Researcher: The target is a nucleoside 2-deoxyribosyltransferase domain-containing protein from Streptomycetaceae, possibly just one domain of it: MRLVEYPQHYEPDGSPSIYLAGSGTSRPGWQASAVALLDAAGFTGAVLNPQPCDPATGPSGAWTSSGWQEHNLRRNGVVLLWCPLGAQQIRDVHLSRHSRTALVVGCDRGDPAQRAVHAELLALMPRLSIVTDLAATVRAALAHFNAPAATRP

The starting design is a 64-residue minibinder: SLHIKLSDENVPIFMRYLKKLRKAQRKGDKKRIIKLLKKVKNPTVRAVFRYLYPEAFEEIDANQ

Backbone model:
Amino acid sequence: MRLVEYPQHYEPDGSPSIYLAGSGTSRPGWQASAVALLDAAGFTGAVLNPQPCDPATGPSGAWTSSGWQEHNLRRNGVVLLWCPLGAQQIRDVHLSRHSRTALVVGCDRGDPAQRAVHAELLALMPRLSIVTDLAATVRAALAHFNAPAATRP
Amino acid sequence: SLHIKLSDENVPIFMRYLKKLRKAQRKGDKKRIIKLLKKVKNPTVRAVFRYLYPEAFEEIDANQ
Repeated sequence: MRLVEYPQHYEPDGSPSIYLAGSGTSRPGWQASAVALLDAAGFTGAVLNPQPCDPATGPSGAWTSSGWQEHNLRRNGVVLLWCPLGAQQIRDVHLSRHSRTALVVGCDRGDPAQRAVHAELLALMPRLSIVTDLAATVRAALAHFNAPAATRP
Repeated sequence: SLHIKLSDENVPIFMRYLKKLRKAQRKGDKKRIIKLLKKVKNPTVRAVFRYLYPEAFEEIDANQ
């Protein structure tokens, strides 16, 4: 597995890639948990983390955080969106990704406010799957690449 | 963990009810919400609404 964290340069090579979209502030450490789940599942592609716990000092290639996110959001096989803040974030991610990039959205079942977000998601995109925990969301992202069966929860 | 995907035939059914349910919710019309949810016959669509409106379904289930 190749982990690419802001502000590191990402060069796509045609292999599977997953971009970890979502707010770290409402779910601290979720990106690290997603990386661990992907690694344990035997994912061999690239994982892009826009919000590492300990980002490298100084921007690599002079990237701002927003510039790095805008640049790399379009260059993946899957965008994994965990616990979106509302319909606007879902719409922004949907419109900003490459049209051939899959979008997988998860909303934490344990948080009643996320039910309201799921209702907004389904009103905008009724064909998206409803996924309600991070492990299931990671499996849904891996299913896009036909991940090995050993990745059971 | 919940993983539900609506089929193409279920999407129009779901959207028709969701529009009415969201309007009733904005008005605070709890009786209308319960009345609408009782009308949902499709099992998959009903399962999605049970997830989205769990308190309303607790009341529906309690009165059976």

How does it sit?

Modeller: Every structure and binding outcome here is computed, and none is measured. The binder's N-terminal loop lies along a target loop, with backbone hydrogen bonds from binder Leu2 and Ile4 to target Thr132 and Ile130. Binder helices 1 and 3 cover a largely nonpolar patch around target Leu122, Ala123 and Pro126. At the edges, binder Asp8 and Glu55 form salt bridges with target Arg127 and Arg115.

Researcher: Does the first trial, F14T+M15W+R22K+E55D, make the association less stable?

Modeller: Yes, it is predicted to be less stable, with no reliable placement on the target. In binder helix 1, Phe14 rests on target Leu122, and Met15 on Ala123 and Pro126. Threonine offers less nonpolar surface, tryptophan may crowd its site, and the shorter Asp55 may not reach target Arg115. Any of these could be responsible.

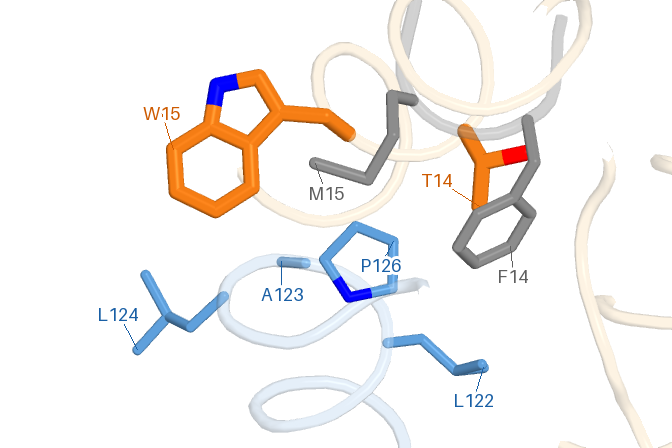
M15W and F14T near target Leu122, Ala123 and Pro126, with old side chains gray, new ones orange and target residues blue. Throughout, dashed lines are the polar contacts of just the one model drawn; the description keeps to bonds found in a majority of the models.

Researcher: Is S1D+L52I worth pursuing?

Modeller: No, predicted binding is worse, and the pose becomes uncertain. Binder Ser1 only grazes the target, but aspartate there could repel target Asp133. Binder Leu52, in helix 3, lies against target His118 and Ala119, where isoleucine's earlier branch may fit less well.

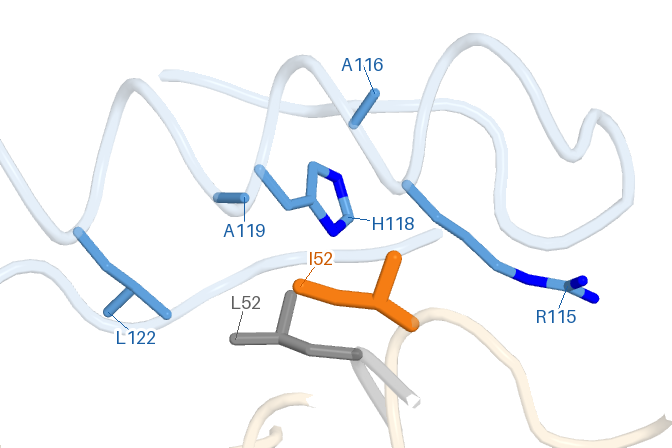
L52I beside target His118, Ala119 and Leu122.

Researcher: Is S1A+L2F+L18K+L52R bad news for binding?

Modeller: Yes, predicted binding suffers, and no dependable complex emerges. Binder Leu18 covers target Ala123, and Leu52 covers Ala119. Putting charges against these small nonpolar residues is probably costly, though the terminal edits may contribute.

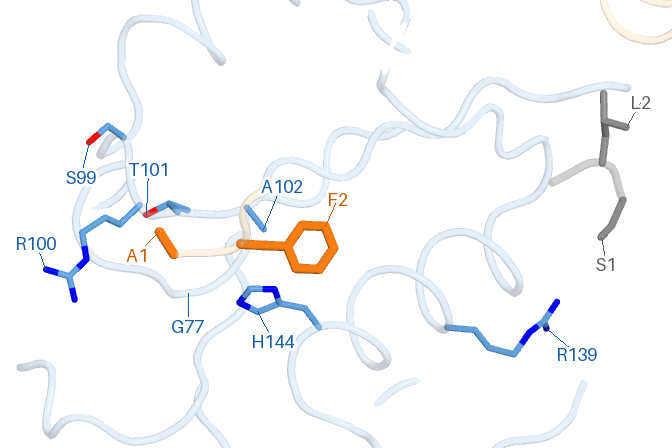
L2F and S1A, overlaid on the earlier pose, with target Arg100, Thr101 and Arg139.

Researcher: Could V48A+Y51F weaken the interaction?

Modeller: Yes, it likely does, and the placement is unclear. In binder helix 3, Val48 touches target Ile130, while Tyr51 nestles among Arg115, His118, Ile130 and Thr132 and hydrogen-bonds to His118. Alanine shrinks the first contact, and phenylalanine lacks the hydroxyl for that bond.

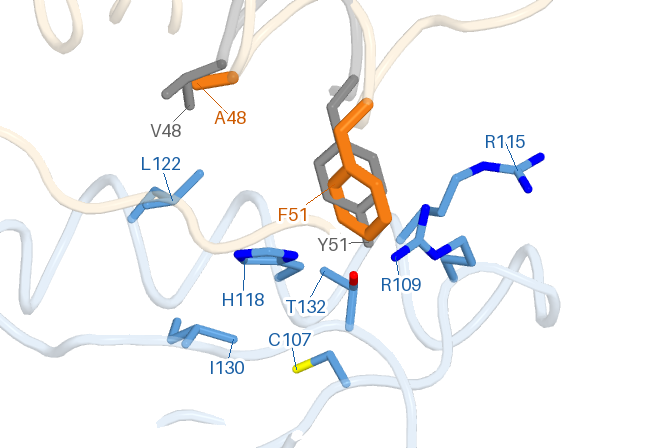
Y51F and V48A near target His118, Ile130 and Thr132.

Researcher: Does M15P+L18I+R22Y+L52I destabilize the complex?

Modeller: Yes, the modelled association is less stable and has no settled geometry. Proline may distort binder helix 1 just where it meets target Ala123 and Pro126. L52I also appears in a second weaker variant, though again in company.

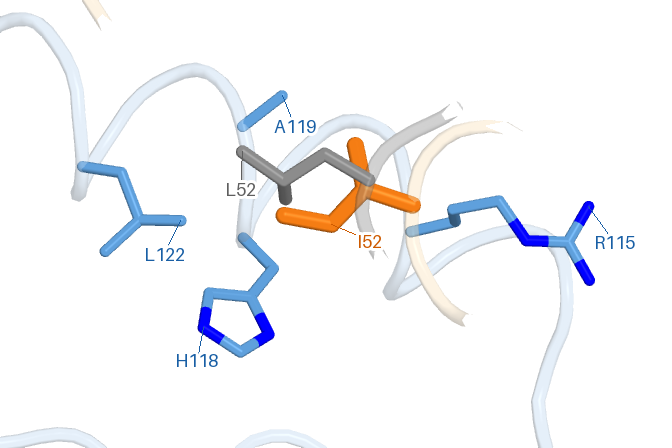
L52I with target Arg115, His118, Ala119 and Leu122.

Researcher: Is H3Q+V11Y+Y51W+P54Q worth following up?

Modeller: No, it is expected to bind worse, with no trustworthy pose. Binder His3 hydrogen-bonds to target Ser129, Val11 touches Pro126, and Pro54 leans on Arg115. All of those contacts are altered, and the larger rings at binder positions 11 and 51 may not fit.

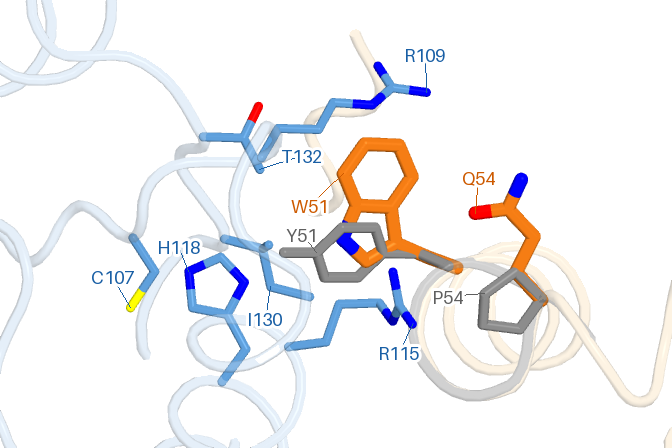
Y51W and P54Q, overlaid on the earlier pose, near target Arg115, His118 and Ile130.

Researcher: Does K5Q+L18Q+Y51H+E55Q spell trouble?

Modeller: Yes, computed binding drops, and the binder's position is unresolved. Binder Gln55 cannot form a salt bridge with target Arg115, Gln18 brings a polar group to Ala123, and His51 has less reach than tyrosine. Their separate costs are unknown.

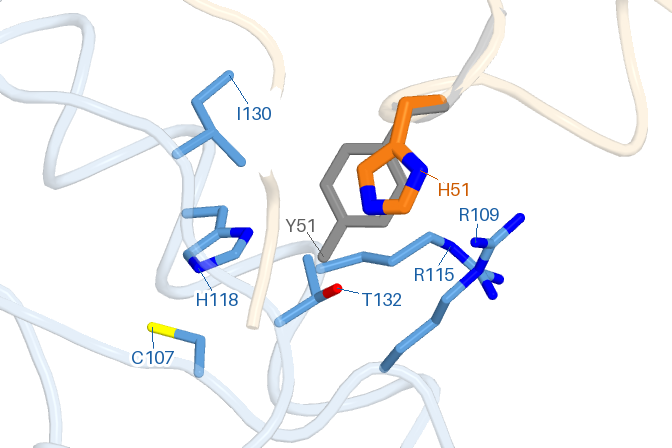
Y51H, overlaid on the earlier pose, among target Arg115, His118 and Ile130.

Researcher: Could L2M+I4F+R22I+Y51K weaken it?

Modeller: Yes, weakening is predicted, without a credible docked arrangement. Binder Lys51 replaces a well-surrounded ring with a positive charge near target Arg115. Binder positions 2 and 4 hydrogen-bond through their backbones, but new side chains could still shift that pairing.

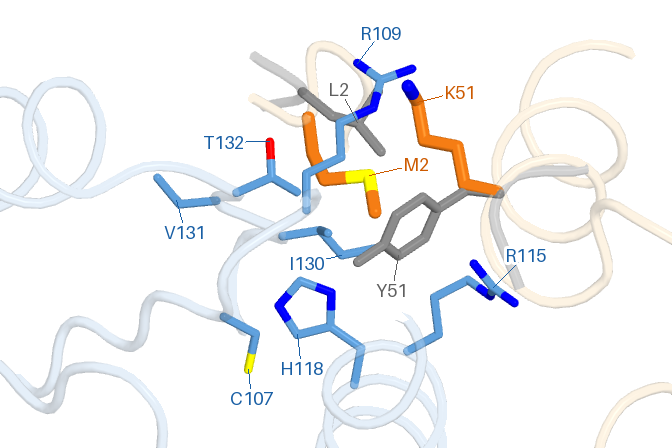
Y51K and L2M, overlaid on the earlier pose, near target Arg115, His118 and Thr132.

Researcher: Does L2Y+H3F+L6A+R22E make the association less stable?

Modeller: Yes, predicted stability falls, and the pose is in doubt. Binder Phe3 cannot make histidine's hydrogen bond to target Ser129, and Tyr2 adds bulk beside Thr132. Binder Leu6 and Arg22 only skim the target beforehand, so contacts say little about those edits.

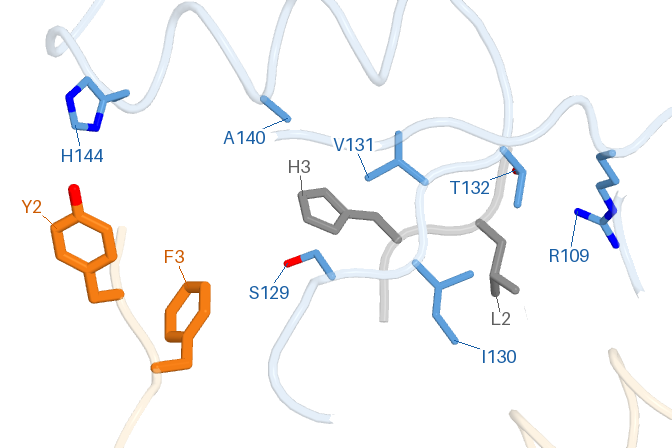
L2Y and H3F, overlaid on the earlier pose, beside target Ser129, Val131 and Thr132.

Researcher: Is D8V+Y51F worth pursuing?

Modeller: No, modelled binding is worse, with no firm placement. The binder gives up both Asp8's salt bridge to target Arg127 and Tyr51's hydroxyl near His118. These polar links may help fix its orientation.

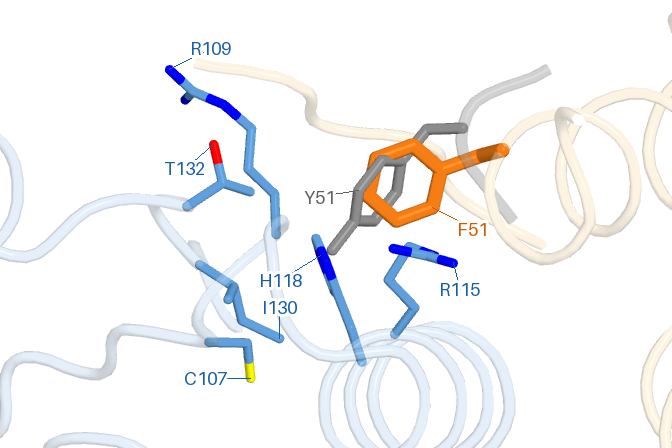
Y51F among target Arg115, His118, Ile130 and Thr132.

Researcher: Is H3F+L18K bad news?

Modeller: Yes, binding is predicted to suffer, and the complex is poorly defined. Binder position 3 again loses its polar partner for target Ser129, while Lys18 carries a charge toward Ala123. No edit so far is kept.

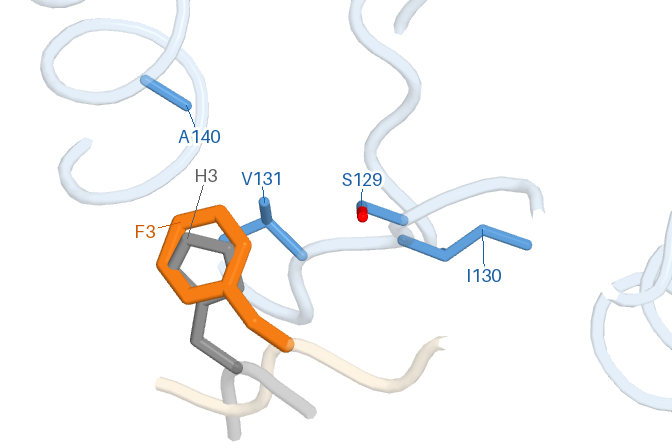
H3F near target Ser129, Val131 and Ala140.

Researcher: Could L18F+I34K weaken the interaction?

Modeller: Unlikely: it is predicted to strengthen it greatly, and this becomes the current lead. Where binder Leu18 reaches only target Ala123, Phe18 spans Ala119, Leu122 and Ala123. Binder Arg22 also settles against Ala123, and Leu52 against Leu122. The ring plausibly fills space left by the small alanines. Binder position 34, in helix 2, has no lasting target contact either way, but could help indirectly.

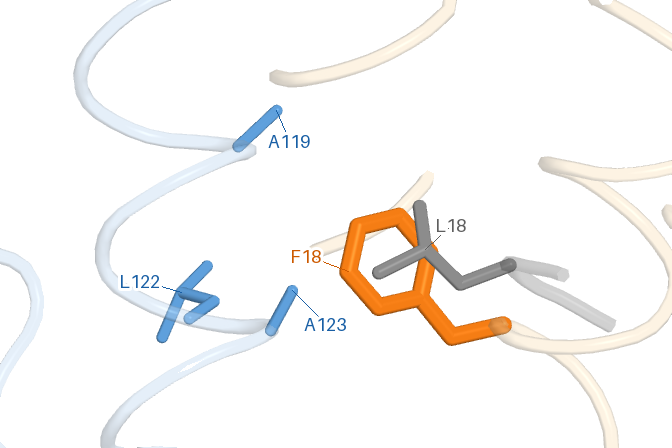
L18F against target Ala119, Leu122 and Ala123.

Researcher: Does adding K5I+L6M+N10E+Y17F make the association less stable?

Modeller: No, it is predicted to become more stable, so all these edits enter the current lead. The contacts don't explain why. Binder position 5 still touches target Ser129, position 6 still only brushes Pro126, and positions 10 and 17 have no persistent target contact. Binder Arg22 even loses its hold on target Ala123.

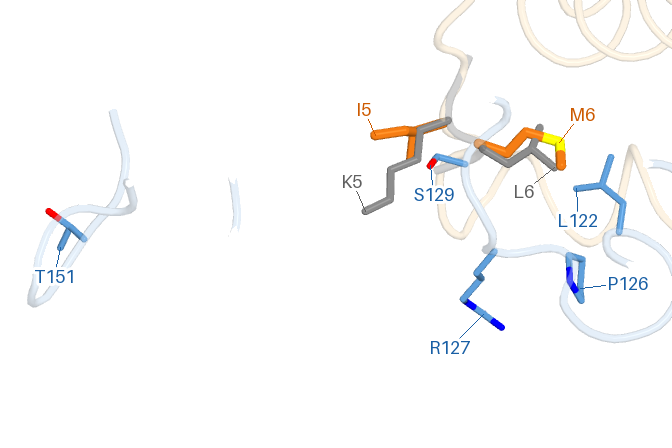
K5I and L6M near target Pro126, Arg127 and Ser129.

Researcher: Is L2Y+I5P+M6F+F14Y worth pursuing?

Modeller: No, predicted binding is far worse than the current lead's, with no reliable pose. Proline may bend the binder loop next to Ile4's backbone bond with target Ile130. Binder Tyr14 adds a hydroxyl where phenylalanine covers target Leu122 and Pro126, and the new loop rings could also interfere.

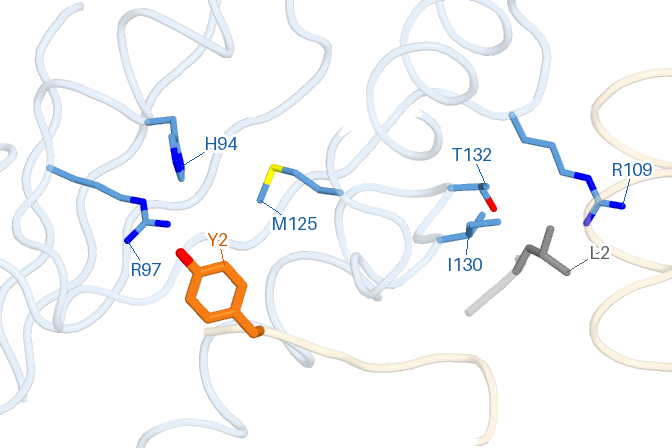
L2Y, overlaid on the earlier pose, near target Arg109, Ile130 and Thr132.

Researcher: Is L2Q+M15V bad news for binding?

Modeller: No, the prediction is about neutral, and the current lead stays. Binder Gln2 keeps the backbone pairing with target Thr132, though not leucine's other contacts there, and Val15 still meets Pro126. Binder Arg22 regains target Ala123 while Ile5 leaves Ser129. The backbone pairing may matter more than leucine itself.

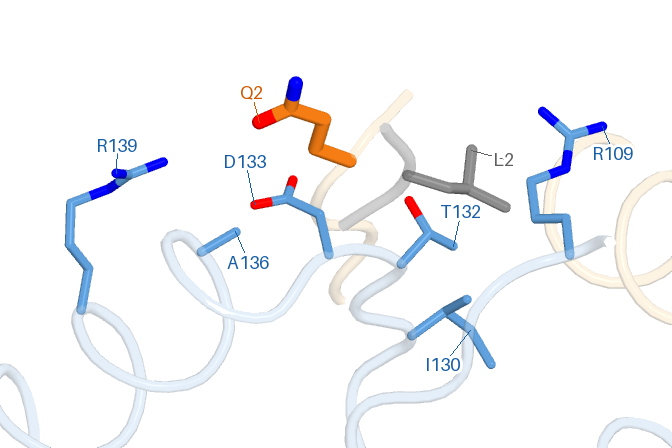
L2Q beside target Arg109, Thr132 and Asp133.

Researcher: Could I5K+F57A weaken the interaction?

Modeller: Unlikely: it should strengthen it in the model, and both edits join the current lead. Restored binder Lys5 touches target Ser129 just as isoleucine does, so the earlier gain may not need K5I. Binder position 57, in helix 4, has no regular target contact with either residue. Binder Met6 now rests on target Pro126, while Phe18 loses Leu122. These shifts leave the cause unclear.

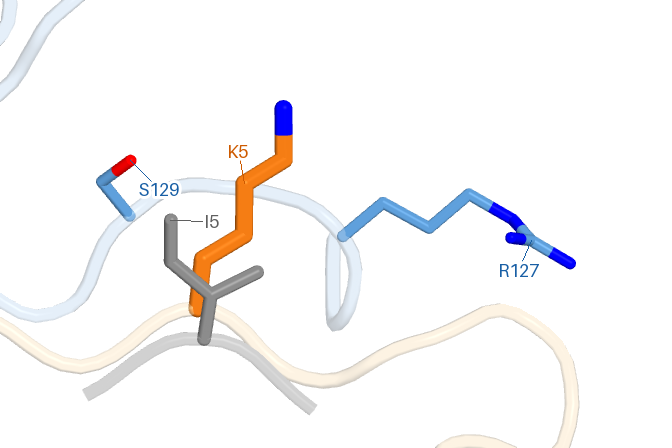
I5K near target Arg127 and Ser129.

Researcher: Does V11M+M15V+R22K+L52W destabilize the complex?

Modeller: Yes, it is predicted to be much less stable, and the placement becomes uncertain. Binder Leu52 fits against target Ala119 and Leu122, where tryptophan may be too large. M15V was tolerated alongside L2Q, which points toward the other edits, though here binder Val11 also changes beside the same target Pro126.

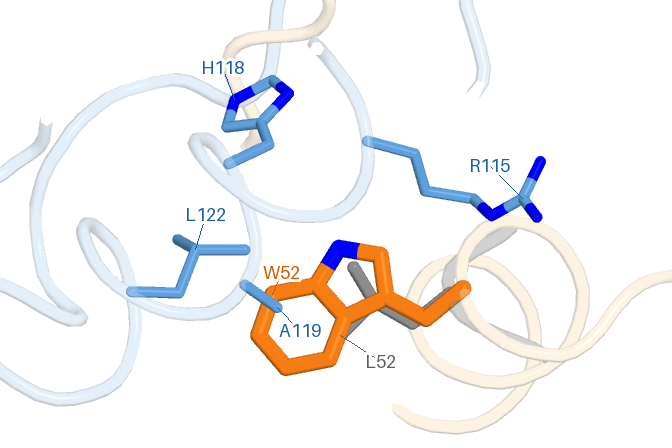
L52W, overlaid on the earlier pose, near target His118, Ala119 and Leu122.

Researcher: Is L2F+F18Y worth following up?

Modeller: No, it is expected to bind far worse, with no convincing pose. Binder Tyr18 brings a hydroxyl toward nonpolar target Ala119 and Ala123. Binder Phe2 may crowd target Arg109 and Thr132, which leucine touches. Either could account for it.

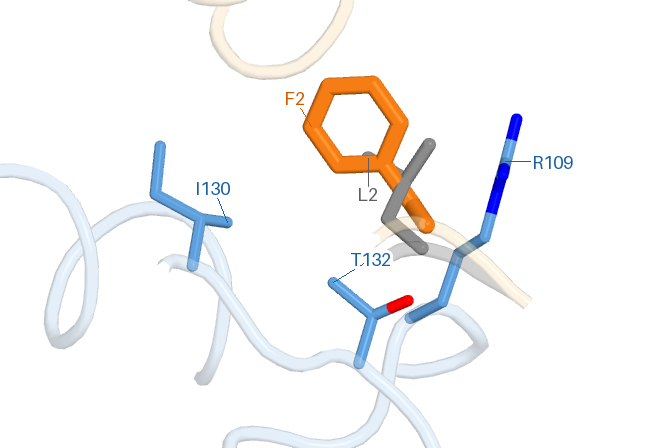
L2F beside target Arg109, Ile130 and Thr132.

Researcher: Is V11Q+F18L bad news?

Modeller: Yes, predicted binding suffers badly, and the current lead stays. Binder Gln11 keeps target Pro126 and adds Arg127, but Leu18 holds only Ala123, giving up Ala119. Binder Met15 gains target Ala123, yet Met6 and Phe14 lose Pro126, and Leu52 loses Leu122. This fits the idea that Phe18 supports the surrounding interface, although V11Q may share the blame.

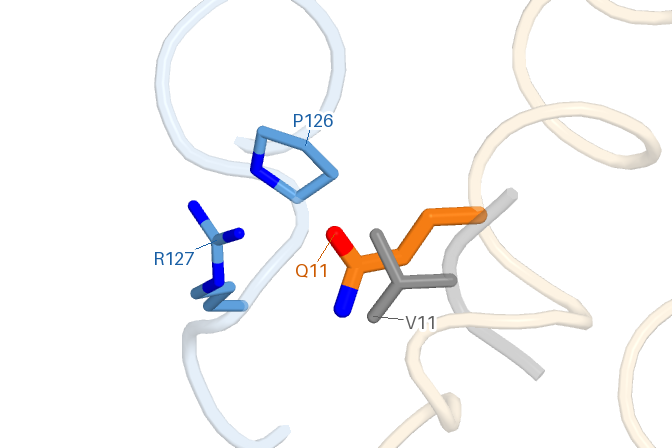
V11Q beside target Pro126 and Arg127.

Researcher: Which design is best overall?

Modeller: The one reached with I5K+F57A, which differs from the start by L6M+N10E+Y17F+L18F+I34K+F57A. It has a confidently modelled interface and far better predicted binding than the start. Its sequence is: SLHIKMSDEEVPIFMRFFKKLRKAQRKGDKKRIKKLLKKVKNPTVRAVFRYLYPEAAEEIDANQ

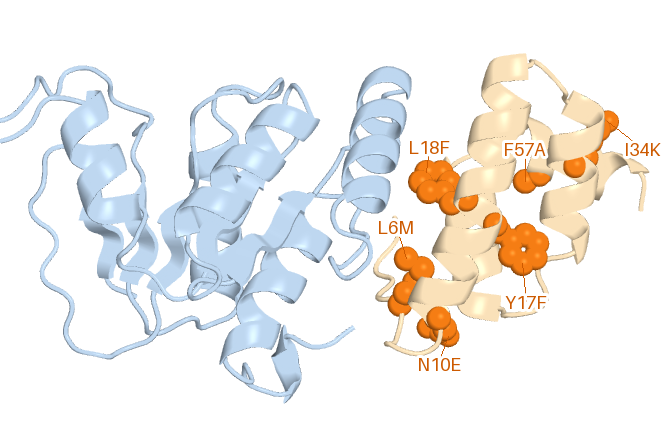
The final complex, with the target pale blue, the binder pale orange and side chains that differ from the start as orange spheres.

Researcher: What does this target want from a binder?

Modeller: The predictions favor well-fitted nonpolar cover over target Ala119, Leu122, Ala123 and Pro126. In the binder, that means phenylalanine at 18 and 14, leucine at 52, and moderate hydrophobic side chains at 6, 11 and 15. They also favor binder positions 2 and 4 pairing by backbone with target Thr132 and Ile130, and Val48 against Ile130. Binder Tyr51 supplies both a ring and a hydrogen bond to target His118, while acidic Asp8 and Glu55 meet target Arg127 and Arg115.

They disfavor polar or charged groups at binder position 18, replacing Tyr51 or Leu52, aromatic rings at position 2, and proline at 5 or 15. Every trial combines edits, so these preferences are inferences, and some of the predicted gain may come from positions that make no steady contact with the target.